The target was methenyltetrahydrofolate cyclohydrolase from Eubacteriales, an enzyme of folate metabolism.

Target sequence, possibly a single domain: MNQQGGFPPCTAQACMEILAYYNIDPSGKNAVVIGRSLVIGKPVAMMLLQKNATVTICHTKTKDMPSVTRRAEILIVAAGKSGVVGAEYVSPGQTVLDVGINFNDEGKMTGDVDFSAVEPIVGAITPVPGGVGTVTTSVLMAHVAEAARRALER

The site ran along a largely hydrophobic target helix, from the polar T137 and S138 through L140, M141, V144 and A148 to L152. Flanking it were a strand patch around F103 and M109 and an N-terminal stretch including G6 and F7.

The starting design was a 68-residue minibinder with three helices: QSKYQREAEDVFEWIKSQDFSDKDLEGIYKFVKKAYNYFEKNGYSEDLVEAVRKLKENIKELIERRRQ

The two are predicted to dock like this:
Amino acid sequence: MNQQGGFPPCTAQACMEILAYYNIDPSGKNAVVIGRSLVIGKPVAMMLLQKNATVTICHTKTKDMPSVTRRAEILIVAAGKSGVVGAEYVSPGQTVLDVGINFNDEGKMTGDVDFSAVEPIVGAITPVPGGVGTVTTSVLMAHVAEAARRALER
Amino acid sequence: QSKYQREAEDVFEWIKSQDFSDKDLEGIYKFVKKAYNYFEKNGYSEDLVEAVRKLKENIKELIERRRQ
């Protein structure tokens, strides 16, 4: 048995470090996670549940996803598609954690949230690139693992 | 060493423990290479850039050894 932790525990830990950086206690809050991947979305959802959040998981088959995501107090975005979460998905006062990492055709790093459209609406949002330095590395390593997992599932 | 290096080493050990095809490993390599180029070009910390560089090279070496 390996007690040094494993992949994906570092993914969940990275998300908790982001919440702590923003001084956000998930206990009792309505949290929505967009994404259900084994490496990112599911571990984040389970960690939020362990921290006593009420958790809803959204994915590509969710009907009327914006109506679900707009109700969140904490919105975690791990959808795996650049800029897919725009203004219709959010509402004032929300805390949005964009844990997406994509590289566009120009080689620039992008998140899954349309930052310029969303930032003026919500209470707080993490940018991509940018955000907290120490937790960005853990999120990157989670995305490497997710890319590897996707290759297995083809 | 740095936390970045430890995390990168854990990811590589996980990659080795999986039953990836050569084509799958090449896809993973391409993603890591893009990340390395971005971090190096944009002046991120030396510890982060070095950790990602080592991960990139380790995956490349794994691909090359499996082709023998």

Every structure and binding outcome described here came from computation, with no experimental measurement behind it.

## Mutant 1: E7W

Binder E7, in helix 1, lay against target S138 and hydrogen-bonded to it. Replacing it with tryptophan was predicted to destabilize the complex. No reliable binding pose emerged, perhaps because the bulky ring could neither fit there nor accept the serine's hydrogen bond.

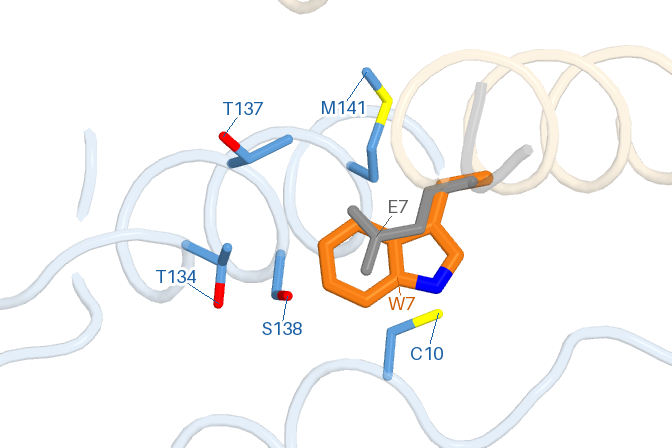
E7W near target C10, T137, S138 and M141, with the old side chain gray, the new one orange and target residues blue. The close-ups each come from a single predicted structure, whose polar contacts are dashed; the discussion ignores those that don't recur across predictions.

## Mutant 2: K3R

K3 in binder helix 1 only grazed target E17. Arginine left predicted affinity about unchanged and was not kept. It formed a salt bridge with E17, but such pairs may gain little over contact with water.

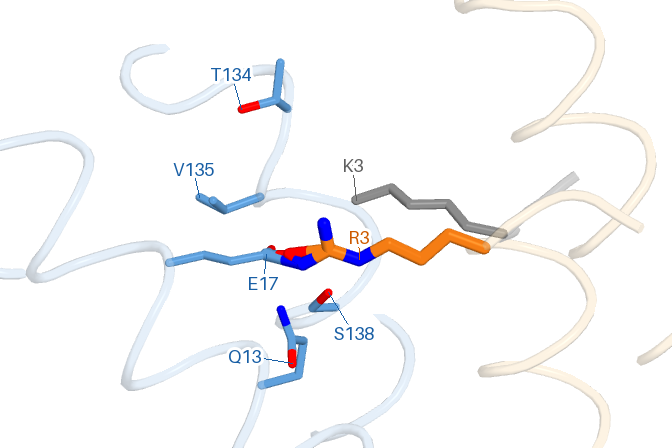
K3R with target Q13, E17 and S138.

## Mutant 3: E7Q, K34F, F39H, L55A

These changes spanned all three binder helices. E7 had bonded to target S138, K34 touched F103, F39 met M109 and L140, and L55 brushed M141. Predicted affinity decreased. The binder could not be placed with confidence, and although lost hydrophobic surface was a plausible cause, no single change could be blamed.

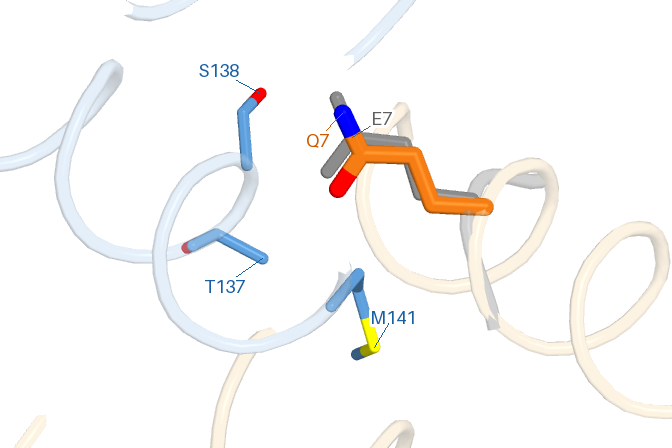
E7Q near target T137, S138 and M141, with the mutant laid onto the earlier pose.

## Mutant 4: F20Y

F20, in the loop after binder helix 1, rested on target A148 and L152. Tyrosine was predicted to be tolerated without benefit, so the starting design remained the running best. Y20 kept both contacts and hydrogen-bonded to the target backbone at A148 and R149, while binder W14 reached R149. The new bonds may merely have repaid the cost of taking the hydroxyl out of water.

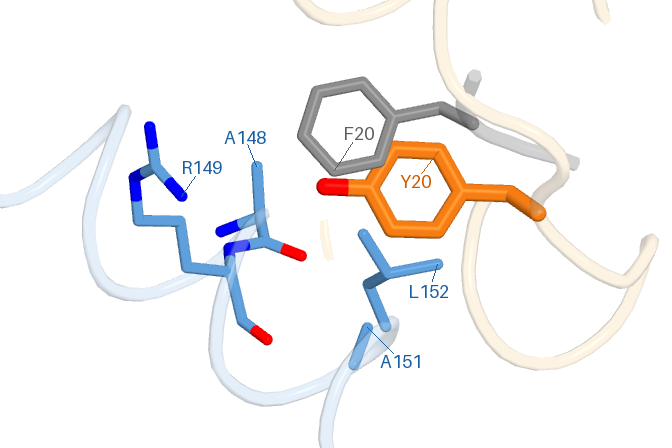
F20Y beside target A148, R149, A151 and L152.

## Mutant 5: K3R, Y38W, L48D, K60F

Binder K3 skimmed target E17, and Y38 in helix 2 covered target F103, M109 and P129. In helix 3, L48 touched target T137 and K60 had no lasting partner. Together the changes were predicted to stabilize the complex, and all four entered the running best.

W38 extended its contacts to target K108, D48 hydrogen-bonded to T137, and R3 paired with E17 and bonded to S138. F60 made no steady contact. Binder Y4, E7 and W14 also gained target T134, C10 and L152, respectively. The broader ring and a polar partner for T137 may have helped, but neither was tested alone.

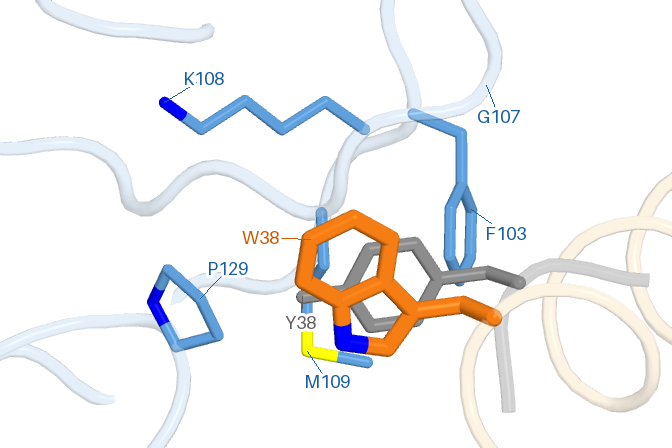
Y38W among target F103, K108, M109 and P129.

## Mutant 6: A8L

The small A8 of binder helix 1 sat against target M141. With leucine there, predicted affinity decreased sharply. No dependable pose was found, suggesting that the helices lay too close together to admit a branched side chain.

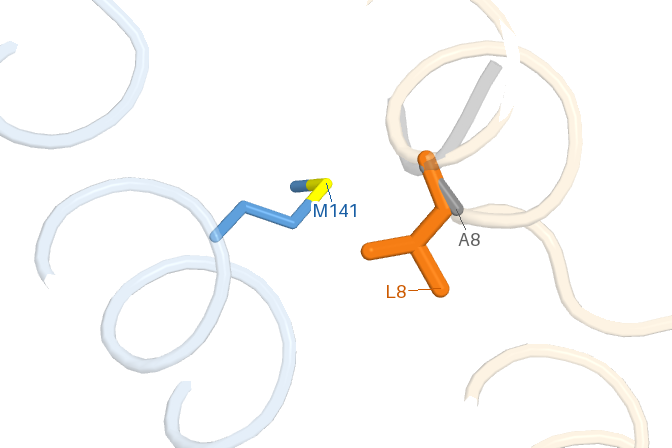
A8L next to target M141.

## Mutant 7: F39Y

F39 in binder helix 2 contacted target M109, T136, T137 and L140. Adding a hydroxyl was predicted to be advantageous, and Y39 was carried forward. It retained T137 and L140 and hydrogen-bonded to T137. That bond probably outweighed the losses, which included the bond from binder R3 to target S138 and the contacts of binder Y4 and Y44 with target T134 and T136.

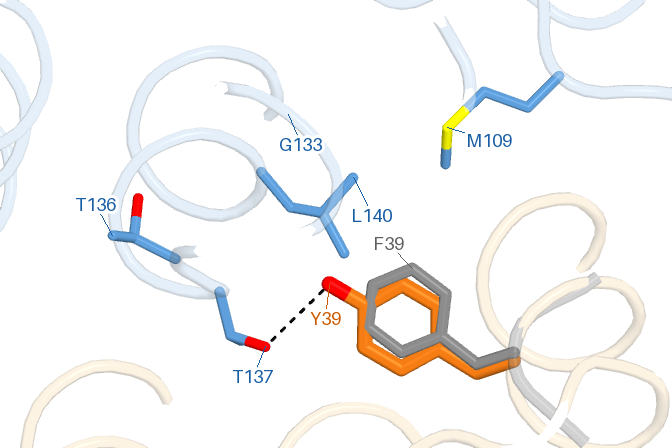
F39Y with target M109, T136, T137 and L140.

## Mutant 8: F20L

In the running best, binder F20 lay on target A148, A151 and L152. Leucine increased predicted affinity and was kept. L20 touched only A148 and L152, so the contacts did not explain the gain. An aliphatic side chain may have fitted this loop more comfortably than either aromatic ring.

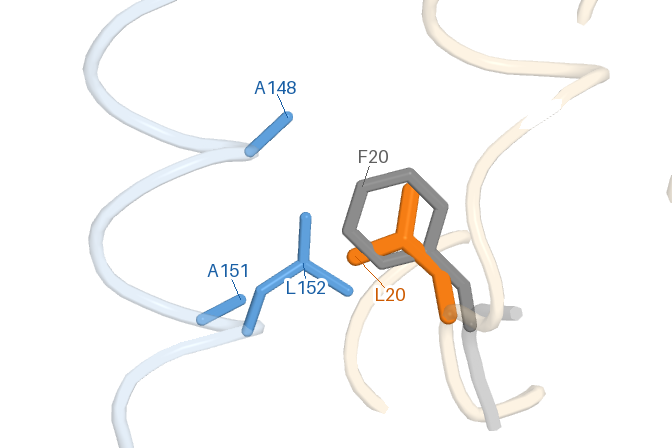
F20L beside target A148, A151 and L152.

## Mutant 9: W38D

Binder W38 spread across target F103, K108, M109 and P129. Aspartate was predicted to be severely damaging. D38 held no steady contact, and binder E7, W14 and K34 lost their respective links to target C10, G6 and F103. A short, charged group presumably could not cover this mostly nonpolar patch.

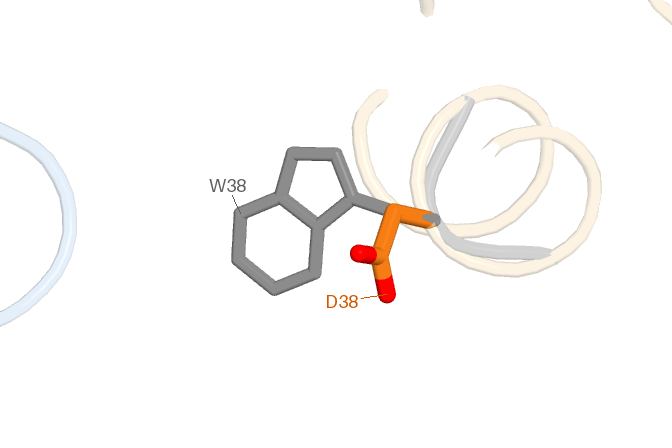
W38D, with the old binder laid onto the new pose and no target residue near enough to draw.

## Mutant 10: F31Y

F31 in binder helix 2 nestled among target I101, F103, L140, H143 and V144. The change to tyrosine was predicted to destabilize the complex greatly. The binder shifted, and Y31 exchanged target I101 and F103 for F7. Binder R3 lost its salt bridge, and E7 its packing against target C10 and S138. Unlike position 39, this pocket probably offered a hydroxyl neither room nor a suitable partner.

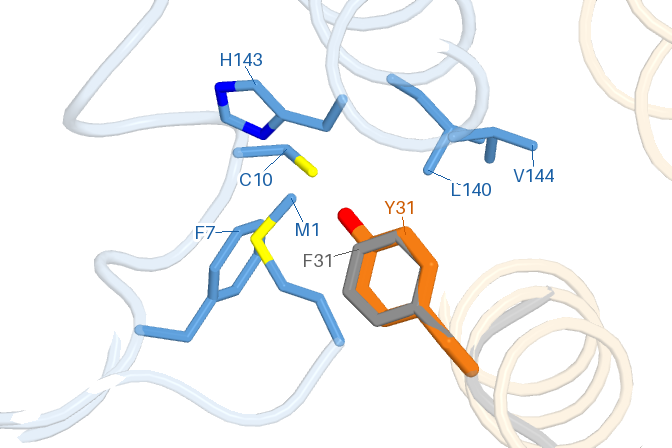
F31Y near target F7, L140, H143 and V144, with the old binder laid onto the new pose.

## Mutant 11: E7N, A8P, K34R, Y44W

Binder E7 had engaged target C10 and S138, A8 met M141, K34 met F103, and the binder's loop residue Y44 just reached M109. The combination brought a large decrease in predicted affinity.

In a shifted pose, N7 had no stable partner, P8 stayed on target M141, R34 moved to target F7, and W44 lay on I101 and G133. Binder Y4 left target T137, and W14 left G6 and F7. Proline may have distorted helix 1, though its effect could not be separated from the rest.

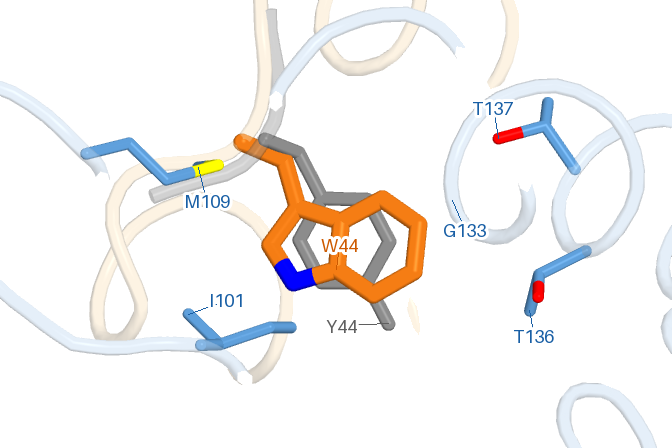
Y44W near target I101, M109 and G133, with the old binder laid onto the new pose.

## Mutant 12: A35S

A35 in binder helix 2 was tucked against target F103 and L140. Serine was predicted to be highly damaging. S35 kept only L140, binder F31 and K34 also parted from F103, and W14 lost its bond to target G6. Burying a hydroxyl between nonpolar side chains was the likely cost.

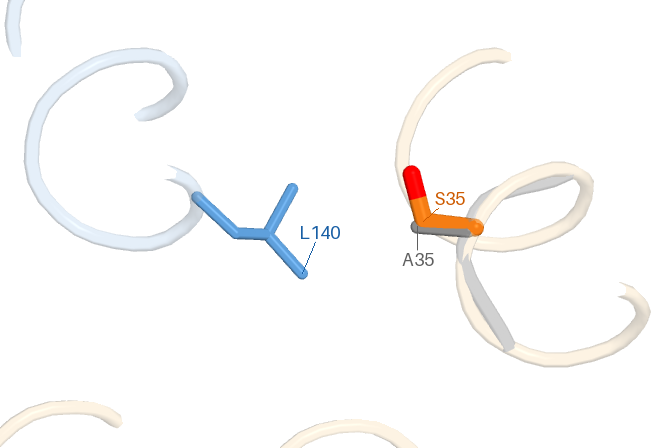
A35S beside target L140, with the old binder laid onto the new pose.

## Mutant 13: D10L, Q18T, L20F, D48Q

Binder D10 touched target P9, the loop residues Q18 and L20 shared L152, L20 also met A148, and D48 bonded to T137. Predicted affinity decreased steeply. Each replacement preserved those contacts, and F20 added target A151, yet binder W14 lost target G6 and F7. Undoing F20L probably contributed, but the local contacts did not account for so large a drop.

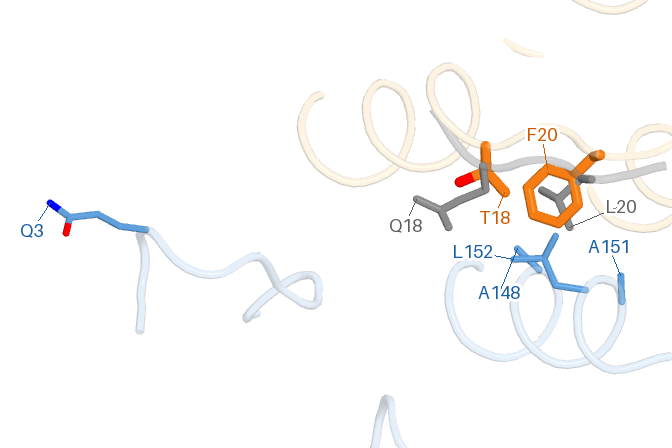
L20F and Q18T with target Q3, A148, A151 and L152.

## Mutant 14: D24S

D24, early in binder helix 2, touched target A151 and formed a salt bridge with R154. Serine was predicted to destabilize the complex strongly. The pose became uncertain, which suggested that the charge pair had helped anchor this end of the interface.

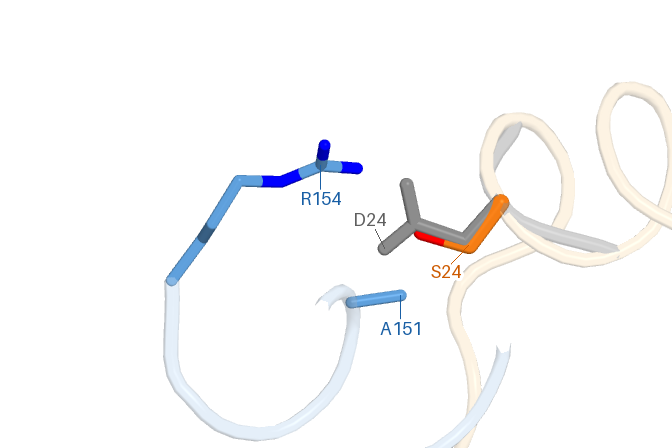
D24S near target A151 and R154, with the mutant laid onto the earlier pose.

## Mutant 15: D19G

The binder's loop residue D19 made only glancing contact with target L152. Glycine was predicted to be tolerated, with no clear gain, and the running best stood. G19 had no steady contact, and the aspartate had probably contributed little.

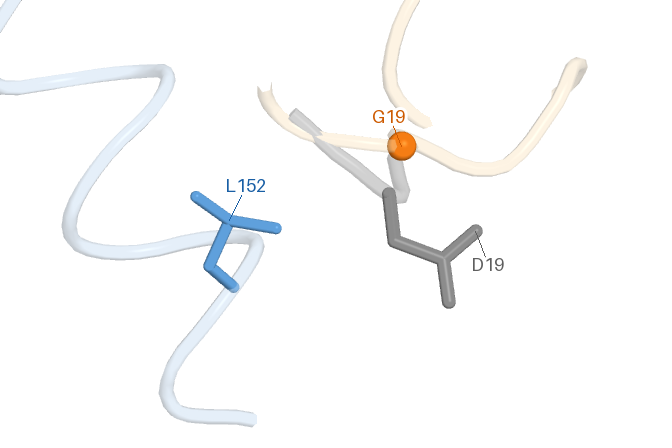
D19G beside target L152.

## Mutant 16: D10N

D10 in binder helix 1 leaned on target P9. Exchanging its acid for an amide greatly decreased predicted affinity. N10 lost that contact, and binder W14 no longer bonded to the backbone of target G6. Why so conservative a change cost so much was unclear from the contacts.

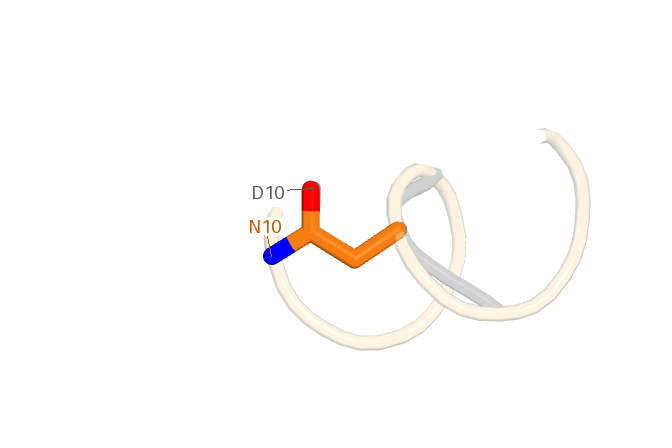
D10N, with the old binder laid onto the new pose and no target residue within drawing range.

## The resulting design

The best design overall was mutant 8, carrying K3R, F20L, Y38W, F39Y, L48D and K60F. Its predicted affinity was far above that of the starting design, and its interface was modelled with confidence.

Final sequence: QSRYQREAEDVFEWIKSQDLSDKDLEGIYKFVKKAYNWYEKNGYSEDDVEAVRKLKENIFELIERRRQ

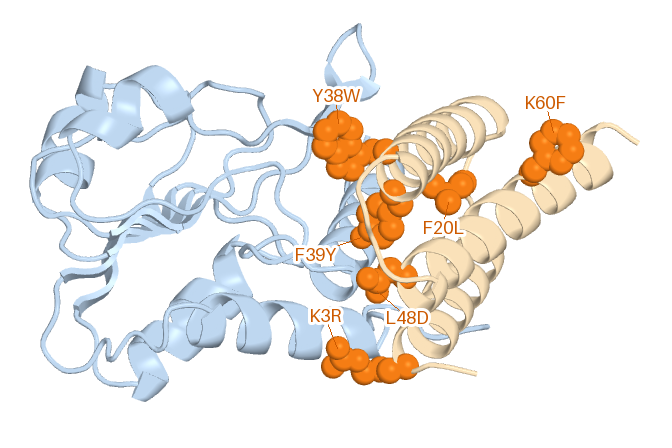
The whole final complex, with the target pale blue, the binder pale orange and side chains that differ from the start as orange spheres.

The predictions favored a hydrophobic binder face along the target helix, built from V11, W14, I28 and F31, with leucine preferred to an aromatic ring at position 20. They also favored alanine at the close approaches of positions 8 and 35, and a large aromatic at 38 over target F103 and M109. Polar binder groups suited the edges, with E7 facing target S138, Y39 and D48 facing T137, D24 facing R154, and D10 beside P9.

The changes to avoid, by these predictions, were extra bulk at binder positions 7 and 8, hydroxyls at 31 and 35, a short acid at 38, and loss of the aspartates at 10 and 24.